# Fitting a minibinder to a DUF192 domain-containing protein

The site on this bacterial DUF192 domain-containing protein posed a mixed chemical problem. Its loops and one helix presented greasy side chains alongside polar backbone groups, and a partner had to cover the former while replacing the hydrogen bonds that the latter would otherwise make with water. All structures and outcomes here were predicted computationally, and none was tested by experiment.

Target sequence: MIAKIGDSIIANNVKIASTTIDRMIGLMFKEKMVGFDALLIEPCNSIHTFFMCYAIDVVFLNKNYEVVKIIRNMKPWRLSAIYFRATKVLELQAGTLPENVSKGDKLVMHV

Starting binder sequence: SRRERRLAELLRQLGEAFDELNRALKAQGPGKYNGSVPPAHRAVARIVRILDALARENGVYIR

In silico complex, binder last:
């Protein structure tokens, strides 16, 4: 699955967390993302990085895939605020979210 | 308020459960297991229950 904002590709291979365990474990204990370049988690309105081995870029999205909040370079062993307007989160390797992505942008998913 | 105290208590318990998991994984040694050891399994189960309570009672989905 490919994620875009306008003409800009955000991620070329989005993995969807499909089970309760996948949504809880996420990227914990892993040294890097393998086989995908972004993780989409739903439902989610807050994230933690406990037991993570690397920093991430975090995009909080509402039900319409509009950007609610961006946290760039979120370090391991952190907890975000709770963003009640968000319903899902896209997580990427730190530094890979294009710099021109901002609050209010609309993300489109292509299968 | 009572709701704020309950939310704070759930978050405190979540921190304790993550600490419990960390201790269980350290006791396994350098080649960490992903929860097959009973103490680690118990800590993961506790985390799941707390996360479920946060979602159910407060609309808080921490991942």
């Amino acid at each position: 699955m490919i994620a875009k904002i306008g003409d800009s590709i955000i991620a070329n291979n989005v993995k969807i967390a499909s089970t309760t365990i996948d949504r809880m474990i996420g990227l914990m204990f892993k040294e890097k993302m393998v086989g995908f370049d972004a993780l989409l988690i739903e439902p989610c309105n807050s994230i933690h990085t406990f037991f993570m081995c690397y920093a991430i870029d975090v995009v909080f999205l509402n039900k319409n895939y509009e950007v609610v909040k961006i946290i760039r370079n979120m370090k391991p062993w952190r907890l975000s605020a709770i963003y009640f307007r968000a319903t899902k989160v896209l997580e990427l390797q730190a530094g890979t979210l294009p710099e021109n992505v901002s609050k209010g942008d609309k993300l489109v998913m292509h299968v | 308020s009572r709701r704020e105290r309950r939310l704070a208590e759930l978050l405190r318990q979540l921190g304790e459960a993550f600490d419990e998991l960390n201790r269980a994984l350290k006791a396994q040694g350098p080649g960490k297991y992903n929860g097959s050891v009973p103490p680690a399994h118990r800590a993961v189960a506790r985390i799941v229950r707390i996360l479920d309570a946060l979602a159910r009672e407060n609309g808080v989905y921490i991942r």

In the 63-residue binder, the first helix lay against target F50 and F51, the second covered target M24, and the C-terminal tail made backbone hydrogen bonds with target N45, S46 and H48. Each step edited the incumbent, the best binder so far, and was compared with it.

1. The edit I to F at position 47 replaced a second-helix isoleucine that rested on target M24. The modelled interaction became much weaker, and the start remained the incumbent. The variant could not be placed reliably on the target, perhaps because a rigid ring did not fit the space available to isoleucine.

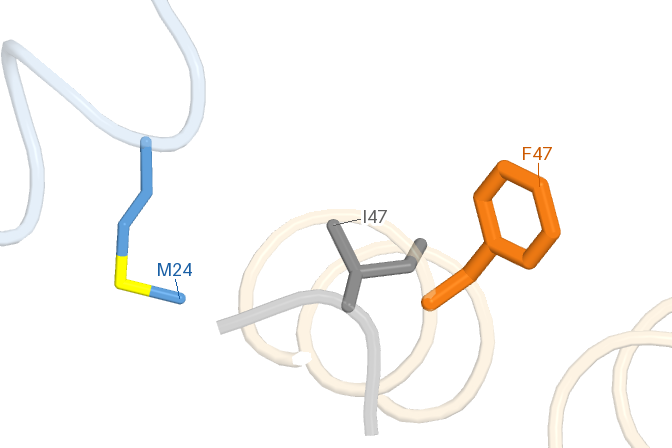
I to F at position 47 beside target M24, with the old side chain gray, the new one orange and target residues blue. These views use one predicted model apiece and draw its polar contacts as dashes; the description keeps to bonds found in a majority of the models.

2. Binder F18, in the first helix, lay against target H48, F50 and F51. With F to P at position 18, the design was expected to be a far weaker binder and was set aside. No dependable binding arrangement emerged. Proline lacks both an aromatic ring and a backbone NH, so it may have emptied the contact and distorted the helix as well.

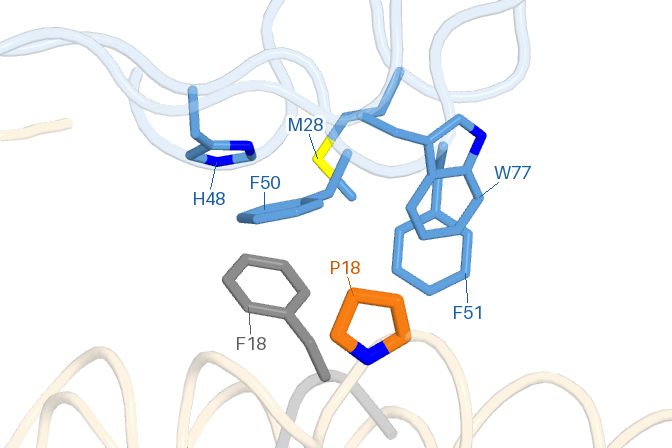
F to P at position 18, overlaid on the earlier pose, with target M28, H48, F50, F51 and W77.

3. The edit F to V at position 18 exchanged the same ring for a small, branched hydrocarbon. The modelled interaction got weaker, so phenylalanine stayed. The variant's placement was uncertain, but valine was probably too short to span target H48, F50 and F51.

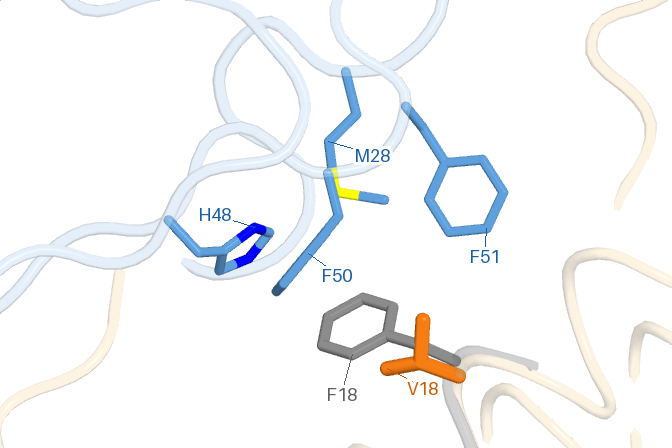
F to V at position 18, overlaid on the earlier pose, with target M28, H48, F50 and F51.

4. Two tail edits came together, Y to R at position 61 and R to Y at position 63. Binder Y61 had touched target P43, C44 and N45, while binder R63 had touched target R23, I41 and C44, and both made backbone hydrogen bonds. The pair was expected to give a much weaker binder and was dropped. With no trustworthy model of the complex, this step alone could not assign the loss to either edit.

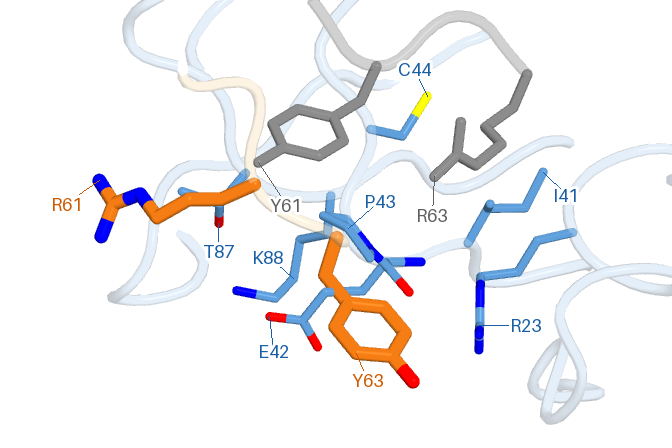
Y to R at position 61 and R to Y at position 63, overlaid on the earlier pose, near target R23, I41, P43 and C44.

5. The edit G to L at position 35 added a side chain to a binder loop residue that had no consistent target contact. The modelled interaction grew stronger, and this variant became the incumbent. The leucine settled against target F29, probably burying nonpolar surface that glycine had left exposed.

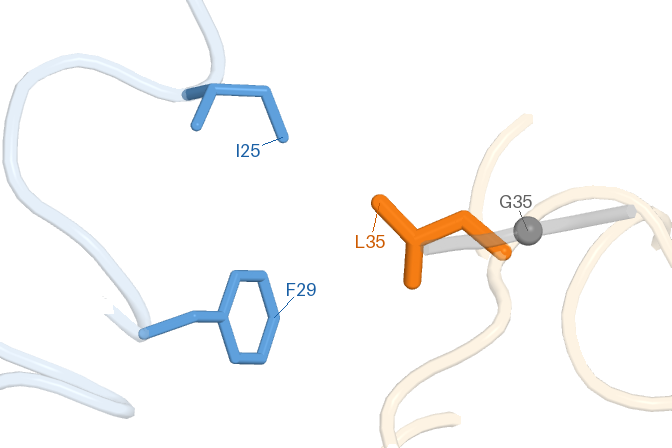
G to L at position 35, with target I25 and F29.

6. Next, R to Y at position 63 was made alone, replacing an arginine that now touched target I41 and C44. The result was expected to be a stronger binder and was carried forward. Tyrosine kept those contacts and the backbone hydrogen bonds to target S46 and H48, and also reached target R23 and M24. Binder I47 regained contact with target M24 too. The ring plausibly filled this recess better, which pointed to arginine at position 61 as the likely liability in step 4.

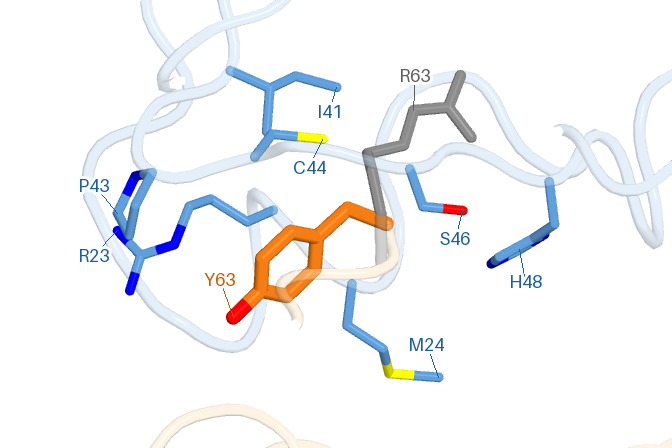
R to Y at position 63, among target R23, M24, I41, C44, S46 and H48.

7. This step combined V to Y at position 44 with V to L at position 60. Binder V44 had rested on target M24, and binder V60 on target I82 and F84. The modelled interaction weakened, and neither edit was kept. Tyrosine touched target I21 as well as M24, and leucine retained both of valine's partners, so the contacts did not explain the decline.

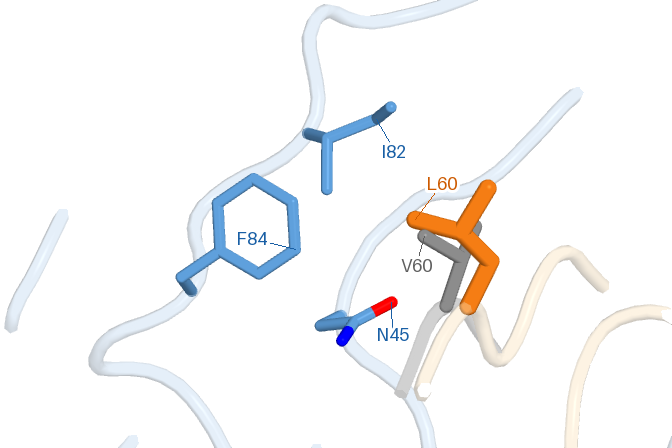
V to L at position 60, with target N45, I82 and F84.

8. The edit Y to W at position 63 enlarged the ring lying among target R23, M24, I41 and C44. A weaker binder was expected, so tyrosine remained. Tryptophan kept these neighbours and added a hydrogen bond to the backbone of target P43, but the backbone bond to target H48 disappeared, and binder L51 lost touch with target M24. The larger ring may have pushed the tail out of alignment.

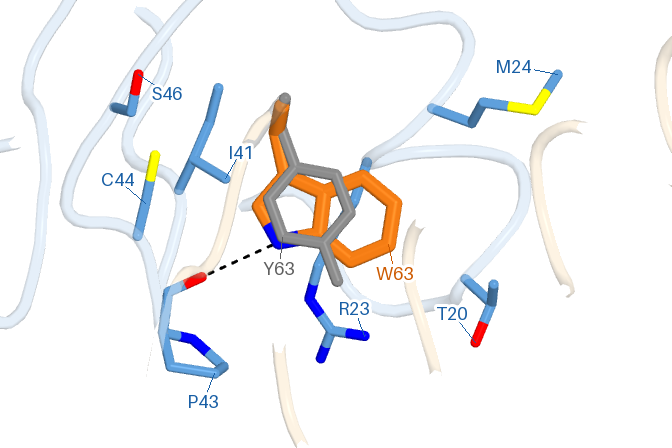
Y to W at position 63, among target R23, M24, I41, P43, C44 and S46.

9. With F to T at position 18, a small polar residue replaced the ring against target H48, F50 and F51. This made the modelled interaction weaker, and the incumbent stood. Threonine still met both target phenylalanines but no longer reached target H48, suggesting that it covered too little of the patch.

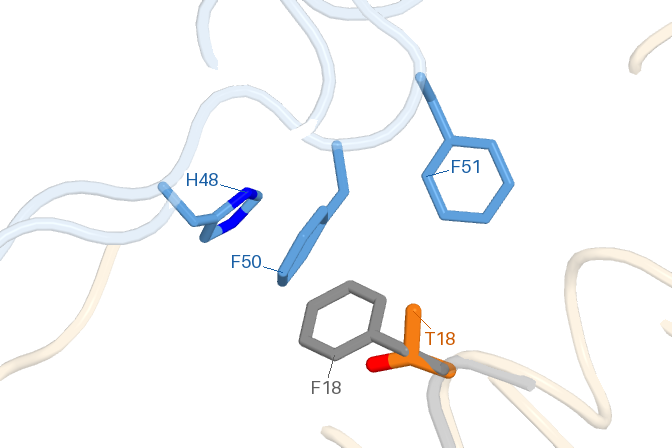
F to T at position 18, with target H48, F50 and F51.

10. The edit V to A at position 48 trimmed a second-helix residue that, in the incumbent, only grazed target T20 and I21. The modelled interaction was essentially unchanged, and the edit was not adopted. Alanine sat against target M24, and valine's extra methyl groups apparently contributed little.

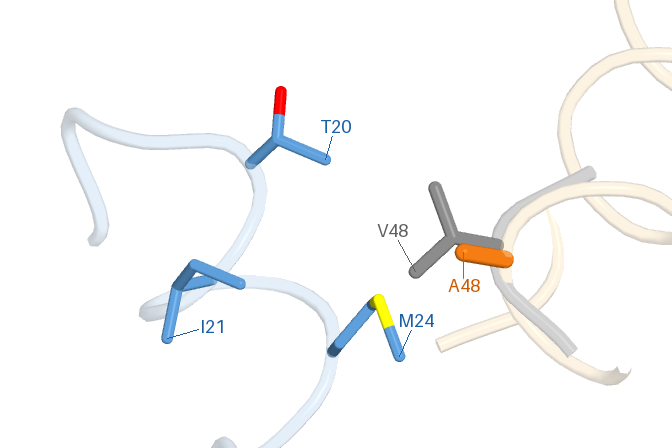
V to A at position 48, with target T20, I21 and M24.

11. In F to S at position 18, the ring that met target H48, F50 and F51 gave way to a short hydroxyl-bearing side chain. The variant was expected to be a much weaker binder and was discarded. Serine merely brushed target F51, while binder L25 lost target F51 and binder L35 lost target F29. The phenylalanine therefore seemed to seat the surrounding interface as well as making its own contacts.

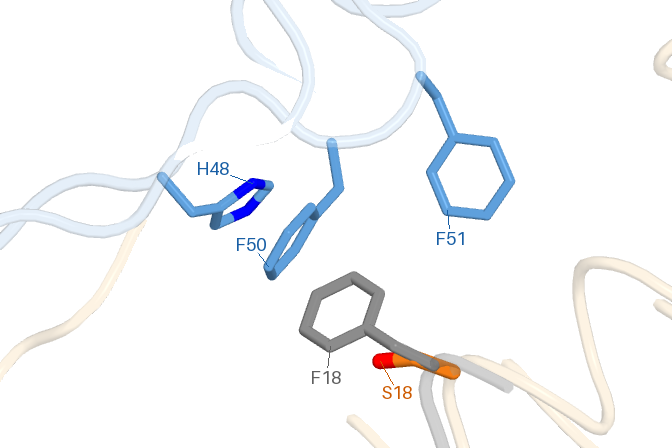
F to S at position 18, with target H48, F50 and F51.

12. The edit V to N at position 60 put an amide where valine had lain against target I82 and F84. The modelled interaction became far weaker, and valine was retained. Asparagine touched only target I82. A polar group probably paid for shedding water here without finding a hydrogen-bond partner on either greasy side chain.

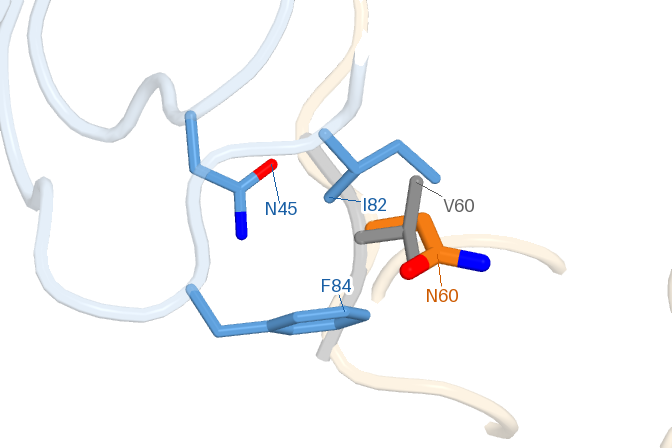
V to N at position 60, with target N45, I82 and F84.

13. Binder L35 touched target I25 and F29 in the incumbent. After L to W at position 35, a much weaker binder was expected, and leucine stayed. Tryptophan met the same two residues, leaving the loss unexplained by contacts, although its bulk may have strained the binder loop.

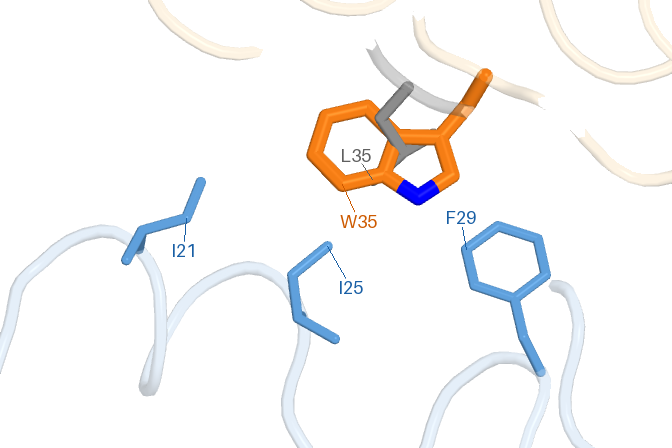
L to W at position 35, with target I21, I25 and F29.

14. The second helix received V to F at position 44 and V to A at position 48. The first valine had rested on target M24, and the second had skimmed target T20 and I21. The modelled interaction got stronger, and both edits entered the incumbent. Phenylalanine spanned target M24 and I25, while alanine touched target M24. Because alanine alone had been neutral in step 10, the ring likely supplied the gain, possibly helped by room freed one helical turn away. The similar tyrosine in step 7 had carried a hydroxyl and come with a different companion edit, so the two were not directly comparable.

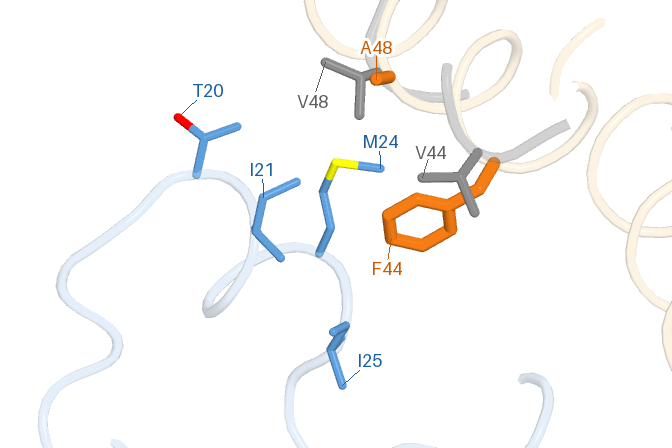
V to F at position 44 and V to A at position 48, with target T20, I21, M24 and I25.

15. The edit L to W at position 7 enlarged a first-helix residue with no lasting target contact. The design was expected to be a weaker binder and was not kept. Tryptophan did reach target I82 and F84, so added contact was no guarantee of improvement. It may have crowded binder V60, which already occupied that patch.

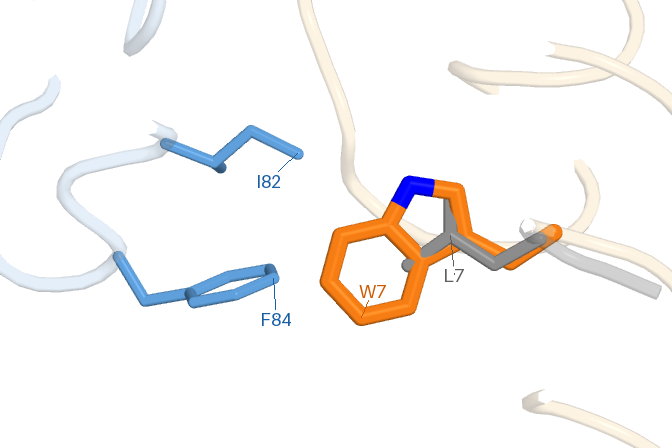
L to W at position 7, with target I82 and F84.

16. Two side chains were shortened, by L to V at position 35 and I to V at position 62. Binder L35 now touched target I25 and F29 only lightly, and binder I62 lay against target S46. The modelled interaction was much weaker, and the incumbent held. Binder V35 made no consistent contact, whereas binder V62 still met target S46. Elsewhere, binder I47 lost target M24 and binder L7 gained target I82. The binder may have shifted as a whole, but neither edit could be singled out.

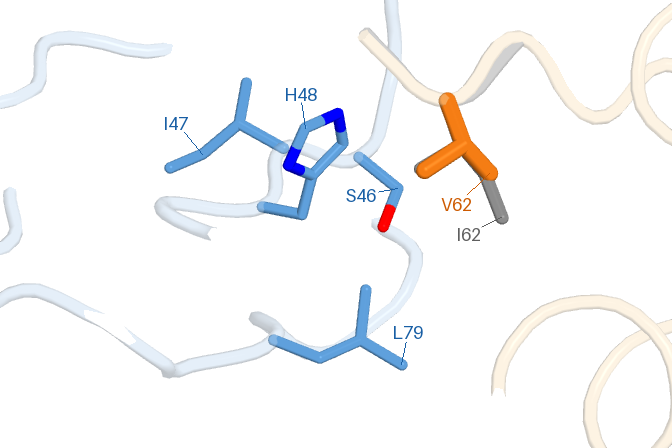
I to V at position 62, with target S46, I47, H48 and L79.

The best design overall came from step 14 and was expected to be a far stronger binder than the start. It carried G to L at position 35, V to F at position 44, V to A at position 48 and R to Y at position 63, and its interface was predicted with confidence.

Final binder sequence: SRRERRLAELLRQLGEAFDELNRALKAQGPGKYNLSVPPAHRAFARIARILDALARENGVYIY

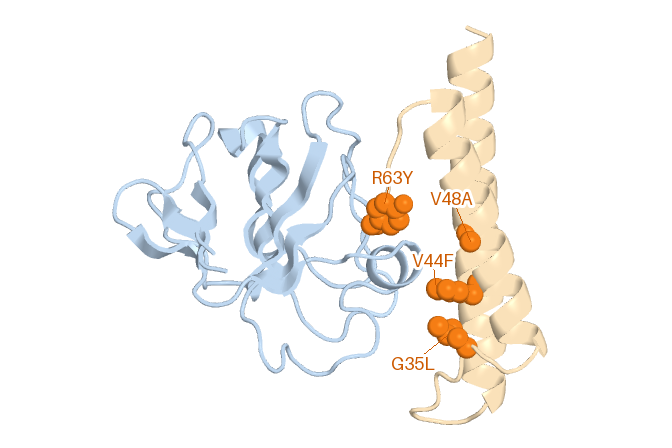
The whole final complex, with the target pale blue, the binder pale orange and the side chains that differ from the start as orange spheres.

Against this target, the predictions favored well-fitted nonpolar side chains around a tail that paired with the target backbone. In the binder's first helix, phenylalanine at position 18 outperformed every replacement tried against target H48, F50 and F51, with binder L21, N22 and L25 alongside it. Leucine was preferred at position 35, near target F29. Over target M24, the favored set was phenylalanine at 44, isoleucine at 47 and leucine at 51, with alanine sufficient at 48. The tail did best with valine at 60 against target I82 and F84, isoleucine at 62, and tyrosines at 61 and 63, although positions 61 and 62 were never edited alone. The predictions disfavored small residues or proline at 18, a polar amide at 60, and extra bulk in the form of phenylalanine at 47 or tryptophan at 7, 35 or 63.